# Designing a minibinder for a probable chorismate pyruvate-lyase

The target was a probable chorismate pyruvate-lyase from Pseudomonadota.

Target sequence: MQSLFGVHWQSSPPADIMPSSALYAWLVDPASLTEKVRSICHQDFSVEVIYHQNHPAPECALSELSIAPGTALLHREVLLCDGQTPLVFASSVLPVPALTGRFADIQNLGTRPLGHWLFAEPVLKRSSMRYVRLASSAALFARLKHLHLENASLPGRKTLFTGADYPFLVSEFFLPTLALRLED

Starting binder: MKAIRYVINQAYALAMNVLAKAVQAGVSEEEYKELLRGLKEALSLLEKAFSRLVEEHGEEVEEVKERQ

Predicted starting complex, target first:
Amino acid sequence: MQSLFGVHWQSSPPADIMPSSALYAWLVDPASLTEKVRSICHQDFSVEVIYHQNHPAPECALSELSIAPGTALLHREVLLCDGQTPLVFASSVLPVPALTGRFADIQNLGTRPLGHWLFAEPVLKRSSMRYVRLASSAALFARLKHLHLENASLPGRKTLFTGADYPFLVSEFFLPTLALRLED
Amino acid sequence: MKAIRYVINQAYALAMNVLAKAVQAGVSEEEYKELLRGLKEALSLLEKAFSRLVEEHGEEVEEVKERQ
């Protein structure tokens, strides 16, 4: 999760993405990426859960998430899929103390899309998007080796949802299968 | 059949790298669209060939089986 924090996240999409492309348009669109992906599936849309565990906060997370040292964070990794074809890798970090009341079910979310909670709750406000391109060898993608993305470079975005007791960080990385599907 | 699918996924990654390099090299929007069209056609042909292979050897999707 350390790759989700730090100064390499920028306010504009990667310069090597054609601004007139559908890929660029999707990266900057604040709408639910889950619903947009569902709308372009040829087979059955599904969520594959790769990782869903609580961990002590790393030092790099403390400022951005407004948390104290040792605060438990839920780290959740999923693939948004069209049949057997993964299109998006989502990596989310949520302070466990905020997972109460309306948000308590997030601890046991299963294959339900996190976006439903984030876009359905009026108390939550989305911050401005930040953008990056990460090599597939980055530690953030360590559980994706079965996708065989060697030598890939993945465009990603992140945002904070504020309004709960602590911010929720959501990141989404566009896999090559999605990027190539979006054009025309 | 899964192993072949995984290697095909690398072809998608390479296609995306080609597009990023083309943008870095300063290709026009028209040149970009032509390159993209060619890459998608090549990938489509690869997917069709793999689909025929799966039909000949069984389903691409493996069902979970109970241990015997």

All structures and binding outcomes here were computed, and none was checked by experiment.

## Helix faces and the binder's tail

The first round combined N17K and E29I. On binder helix 1, Asn17 had hydrogen-bonded to the backbone of target Asn151, while on helix 2, Glu29 had hydrogen-bonded to and rested against target Ser20. Predicted recognition of the target was far poorer than for the starting design, which remained the baseline. No reliable bound pose emerged, so the new contacts were unknown. Losing the polar anchors may have been responsible, though the replacements could not be judged separately.

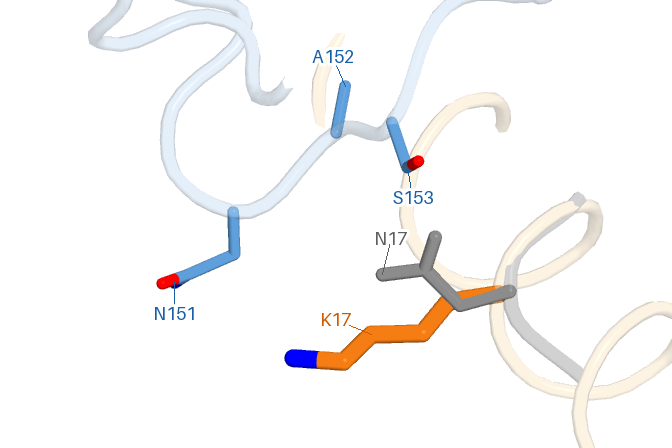
N17K beside target Asn151, Ala152 and Ser153, with the old side chain gray, the new one orange and target residues blue. These views use one predicted model apiece and draw its polar contacts as dashes; the description keeps to bonds found in a majority of the models.

Next came M16V and L36K. Binder Met16 had lain against target Pro155, Pro176 and Ala179, and binder Leu36 against target Glu183. After these replacements, the binder was predicted to bind much more tightly, and it became the baseline. Val16 settled against target Pro176 and Leu180. Lys36 hydrogen-bonded to the backbone of target Ala179 and Leu182 and formed a salt bridge with Asp184. Binder Lys40 also traded its backbone hydrogen bond to target Glu183 for a salt bridge. A lysine plausibly suited this acidic stretch better than a leucine, but the valine may have contributed too.

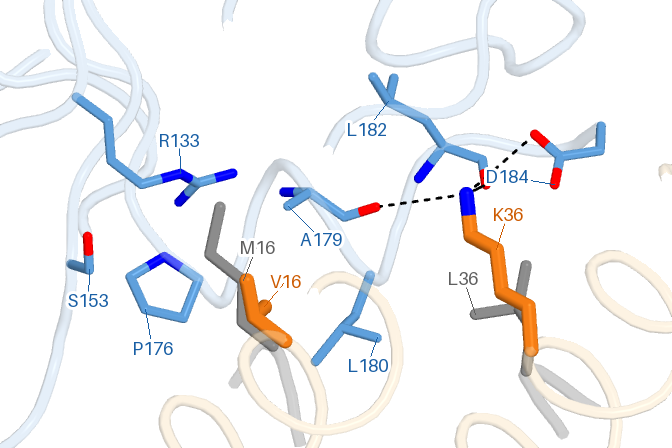
M16V and L36K with target residues including Pro176, Ala179, Leu180, Leu182 and Asp184.

Round 3 paired A20M with V64F. Binder Ala20 had touched target Asp16, whereas Val64, late in helix 2, had no lasting contact. The computed effect was to leave binding about as it was, and neither replacement was kept. Met20 still touched target Asp16 and also reached Arg133, while Phe64 stayed clear. A nonpolar side chain probably had little to gain between charged neighbors.

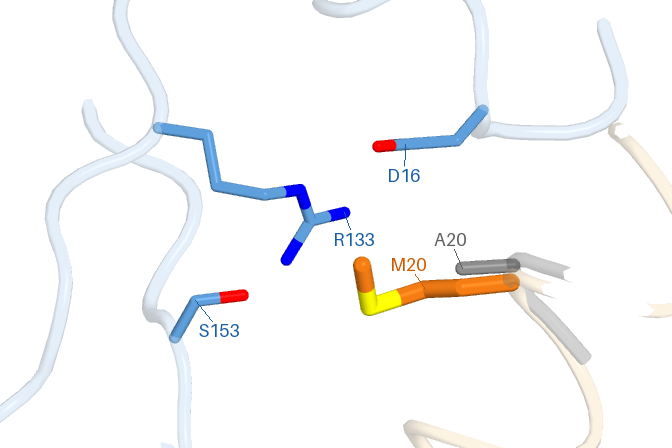
A20M near target Asp16, Arg133 and Ser153.

R67Y altered a residue in the binder's tail that had no steady contact with the target. With it in place, the binder roughly matched the baseline in the prediction, and Arg67 was retained. The tyrosine found no partner either, which likely explained the result.

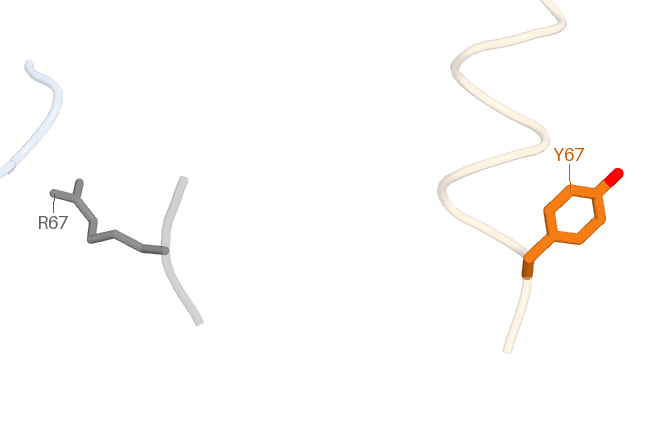
R67Y with the old binder overlaid on the new pose and no target residue near enough to draw.

## The His148 loop, the acidic end and the Met18 patch

Round 5 introduced Y6K and K40R. Binder Tyr6 had leaned on target His148 and Glu150. Binder Lys40 had hydrogen-bonded to the backbone of target Leu180 and Arg181, touched Leu180 and paired with Glu183. In this variant, modelled recognition improved over the baseline, and both replacements were carried forward. Lys6 touched only target His148. Arg40 preserved the lysine's interactions and also lay against target Glu183. Its broad guanidinium group may have fitted the backbone oxygens and carboxylate better, although neither replacement was tested alone.

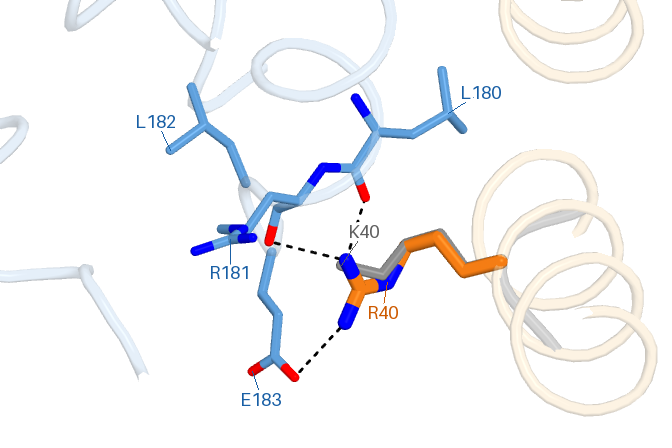
K40R with target Leu180, Arg181, Leu182 and Glu183.

Q10T and Y32H followed. Binder Gln10 had hydrogen-bonded to target Glu150, and binder Tyr32 had covered target Met18 and Ser21. After the pair, the binder was expected to bind much as before, so the baseline stood. Thr10 only grazed target His148 and Asn151, while His32 kept Met18 but not Ser21. The lost contacts may have been dispensable, or the replacements may have offset each other.

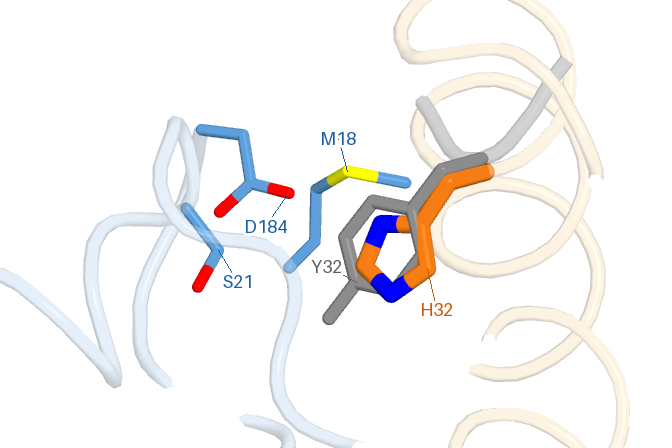
Y32H near target Met18, Ser21 and Asp184.

Round 7 made N17S and V23A on helix 1. Binder Asn17 had bonded to the backbone of target Asn151, and binder Val23 had nestled against target Asp16, Ile17 and Met18. The predicted effect was to weaken binding greatly, and the pair was discarded. Ser17 made no stable contact, and Ala23 reached only target Asp16. Binder Gln10 gained contact with target His148, but binder Ala20 and Gln24 lost their packing on target Asp16, as did binder Glu29 on target Ser20.

The shorter side chains probably loosened this end of the interface. Both attempts to replace binder Asn17 had now fared badly, suggesting that its hydrogen bond mattered, though each included a second change.

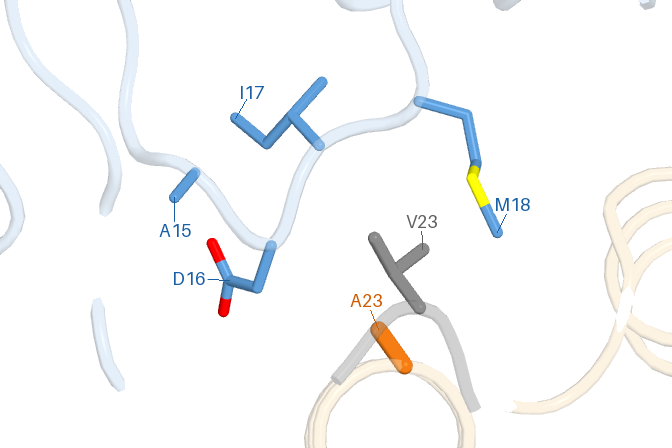
V23A beside target Ala15, Asp16, Ile17 and Met18.

## Helix 2 and the nonpolar center

F50Y added a hydroxyl to a helix 2 residue that had no persistent target contact. With it, the modelled binder performed about as well as the baseline, and it was not adopted. Tyr50 also stayed away from the target, presumably leaving the hydroxyl nothing to bind there.

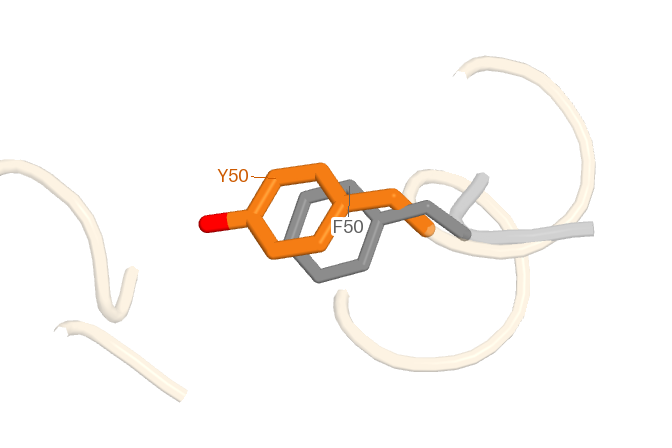
F50Y, with no target residue close enough to be shown.

Round 9 tested A13V alone, at a helix 1 position that had touched target Ala152. Predicted recognition improved, and the variant became the baseline. Val13 kept that contact and also reached target Leu149. Binder Gln10 gained hydrogen bonds to the backbone of target His148 and Glu150, and binder Gln24 gained one to target Asp16. The extra methyl groups likely filled a small nonpolar gap and seated the helix better for its polar neighbors.

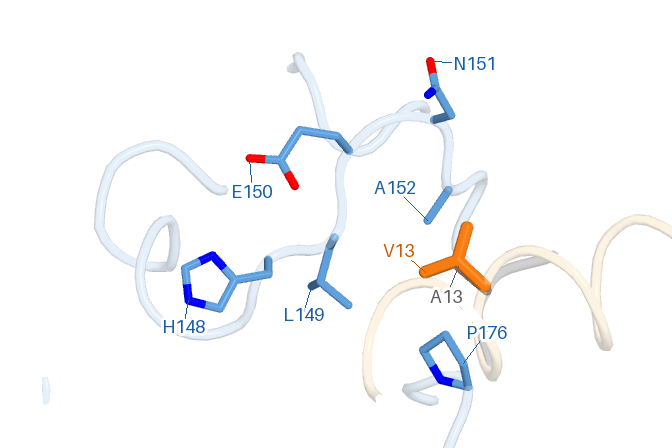
A13V with target residues His148 through Ala152 and Pro176.

Y12I changed the adjacent binder residue, whose ring had spanned target Pro176, Thr177 and Leu180. Afterwards the binder was expected to bind more loosely, so Tyr12 stayed. Ile12 held target Pro176 and Leu180 but missed Thr177. Target Leu180 also lost contact with binder Leu43 while gaining it with binder Lys36. A short, branched side chain apparently could not cover this helical surface as the ring had.

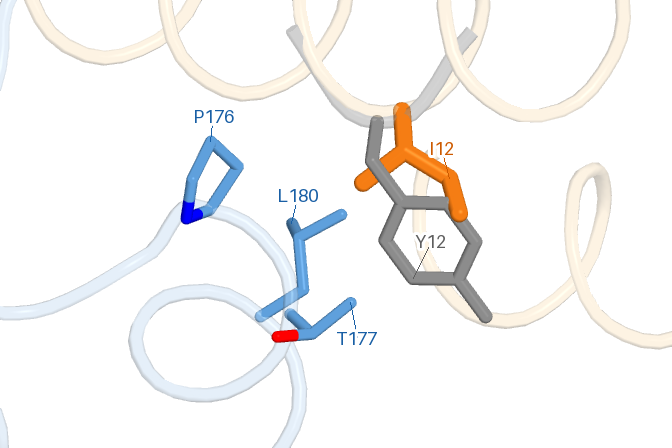
Y12I against target Pro176, Thr177 and Leu180.

## The rim and the Leu180 patch

Round 11 tried K33L on helix 2, where the lysine had rested against target Asp184. Its computed effect was to leave binding essentially unchanged, and it was set aside. Leu33 touched the same residue, although binder Arg40 lost its packing against target Leu180 and Glu183. Lys33 had formed no salt bridge, which may be why its charge was expendable.

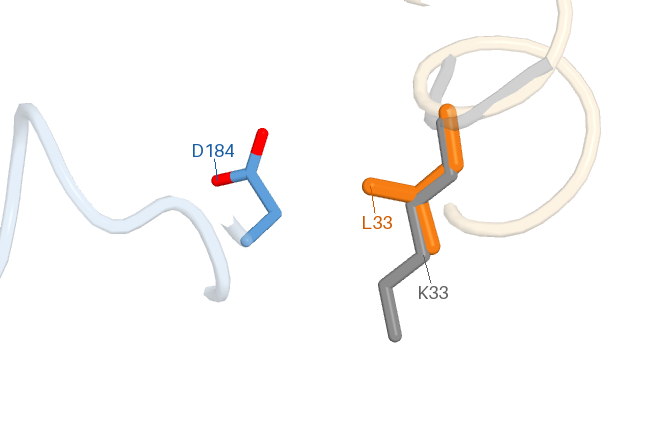
K33L beside target Asp184.

Q68P replaced the binder's C-terminal residue, which had no regular contact with the target. With proline there, the binder was predicted to perform on a par with the baseline, which was kept. Pro68 was likewise unengaged, so stiffening the tail probably had little bearing on the interface.

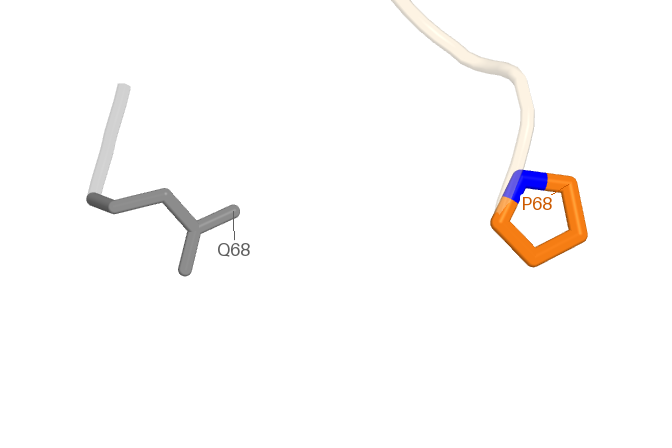
Q68P with the old binder superposed on the new pose and no target residue within drawing range.

Round 13 combined E29Q and L43Y on helix 2. Binder Glu29 had touched target Ser20, and binder Leu43 had touched target Leu180. Modelled recognition was poorer than in the baseline, and both were dropped. Each new side chain kept its predecessor's partner. However, binder Val16 lost target Leu180, binder Lys36 picked it up, and binder Gln24 lost its hydrogen bond to target Asp16. The bulky tyrosine may have disturbed the packing around Leu180, but the loss of the glutamate's charge could also have mattered.

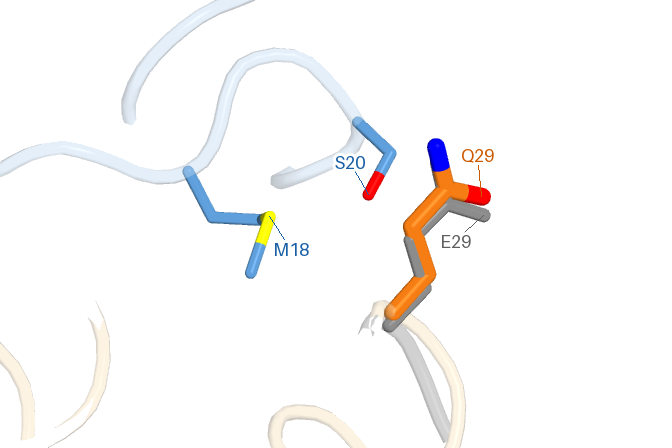
E29Q near target Met18 and Ser20.

L43I then changed only the binder leucine that lay against target Leu180. After it, the binder was expected to bind about as before, and Leu43 remained. Ile43 merely brushed target Leu180, suggesting that close packing from this position was not essential.

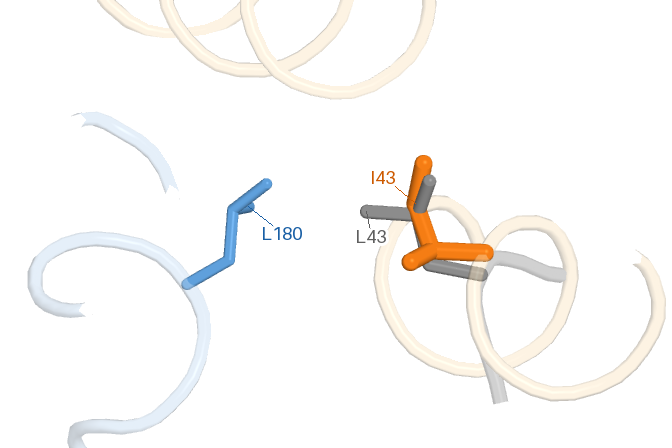
L43I next to target Leu180.

## Along helix 1

Round 15 brought together K6T and A15W. Binder Lys6 had touched target His148, and binder Ala15 had faced target Leu180. The predicted effect was to weaken binding sharply, so neither was retained. Thr6 still touched target His148, and Trp15 reached target Leu180 and Glu183, but the binder shifted on the target. Binder Lys36 gained a salt bridge and other contacts with target Glu183. Meanwhile, binder Tyr12, Val13 and Val16 lost target Pro176, Leu149 and Leu180, respectively. The tryptophan was probably too large and displaced the central packing, though its effect was not isolated.

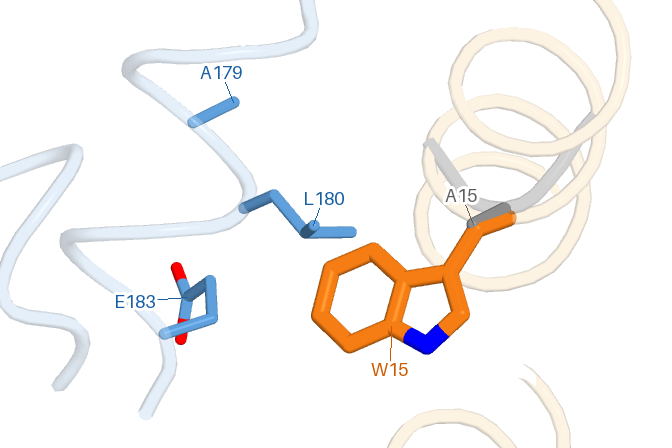
A15W with target Ala179, Leu180 and Glu183.

K6R was a single replacement of the binder lysine resting on target His148. With it in place, the binder about equalled the baseline in the prediction, and Lys6 was kept. Arg6 preserved the contact and added a hydrogen bond to the histidine. That bond may have been worth little at an edge where water could compete.

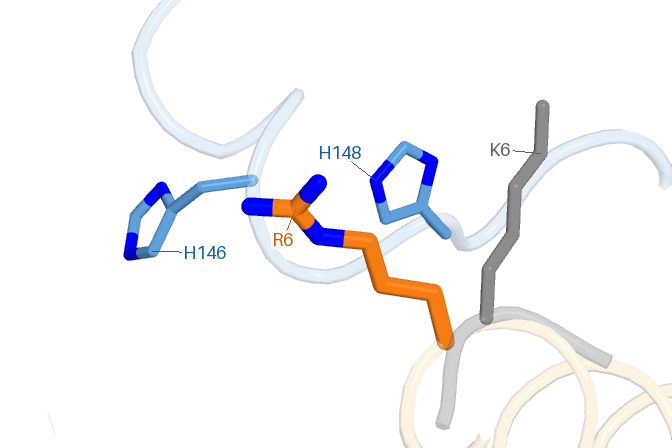
K6R near target His146 and His148.

Round 17 paired Q24R with K65G. Binder Gln24 had touched and hydrogen-bonded to target Asp16, while Lys65 in the binder's tail had no sustained contact. Computed recognition was about equal to that of the baseline, and neither replacement was taken up. Arg24 formed a salt bridge with target Asp16, binder Asn9 gained packing on target Leu147, and Gly65 remained unengaged. Exchanging one polar interaction for another may have brought little net benefit.

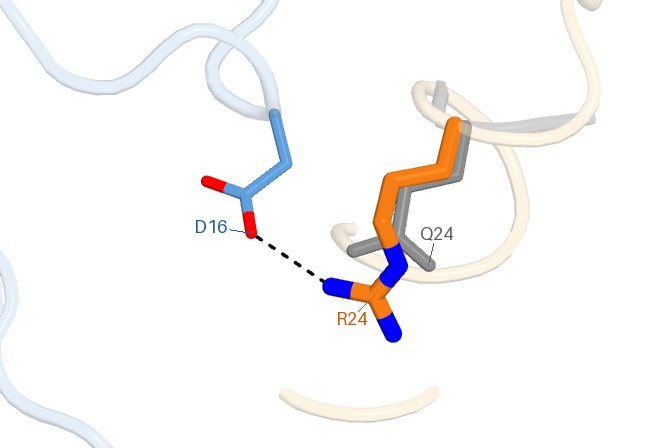
Q24R beside target Asp16.

## What the target wanted from a binder

The best design was the baseline from round 9, carrying Y6K, A13V, M16V, L36K and K40R. It had a confidently modelled interface and was predicted to bind far better than the starting design.

Final binder: MKAIRKVINQAYVLAVNVLAKAVQAGVSEEEYKELKRGLREALSLLEKAFSRLVEEHGEEVEEVKERQ

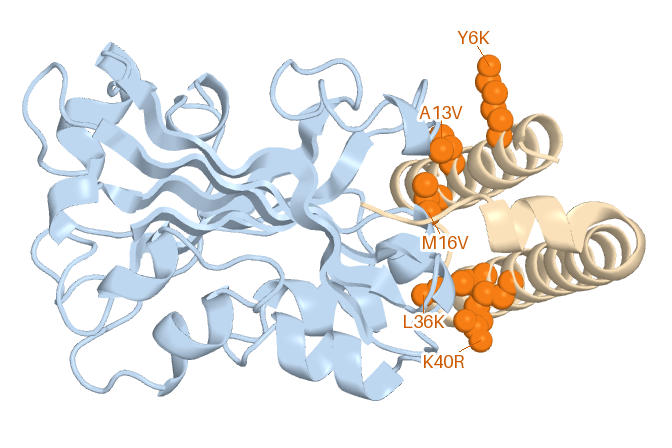
The final complex, with the target pale blue, the binder pale orange and side chains that differ from the start shown as orange spheres.

The predictions favored closely fitted nonpolar side chains on helix 1. Single replacements supported an aromatic ring at binder position 12, across target Pro176, Thr177 and Leu180, and a valine at position 13, against target Leu149 and Ala152. Paired replacements were consistent with a compact binder Val16, a small Ala15 facing target Leu180, and Val23 by target Asp16 and Met18.

Around that center, the predictions favored polar side chains able to reach the target's backbone. Binder Lys36 and Arg40 bonded to the backbone from target Ala179 to Leu182 and paired with target Asp184 and Glu183, respectively. Binder Asn17 anchored to target Asn151, and binder Asn9, never varied, to target Leu147. The evidence for positions 17, 36 and 40 came only from paired replacements.

The changes to avoid, as far as the predictions went, were losing the ring at binder position 12 and, less certainly, replacing Asn17 or Glu29, shrinking Val23, or putting large rings at positions 15 and 43. Extra polar contacts from arginine at binder positions 6 and 24 brought no clear predicted gain, nor did the changes tried in the tail.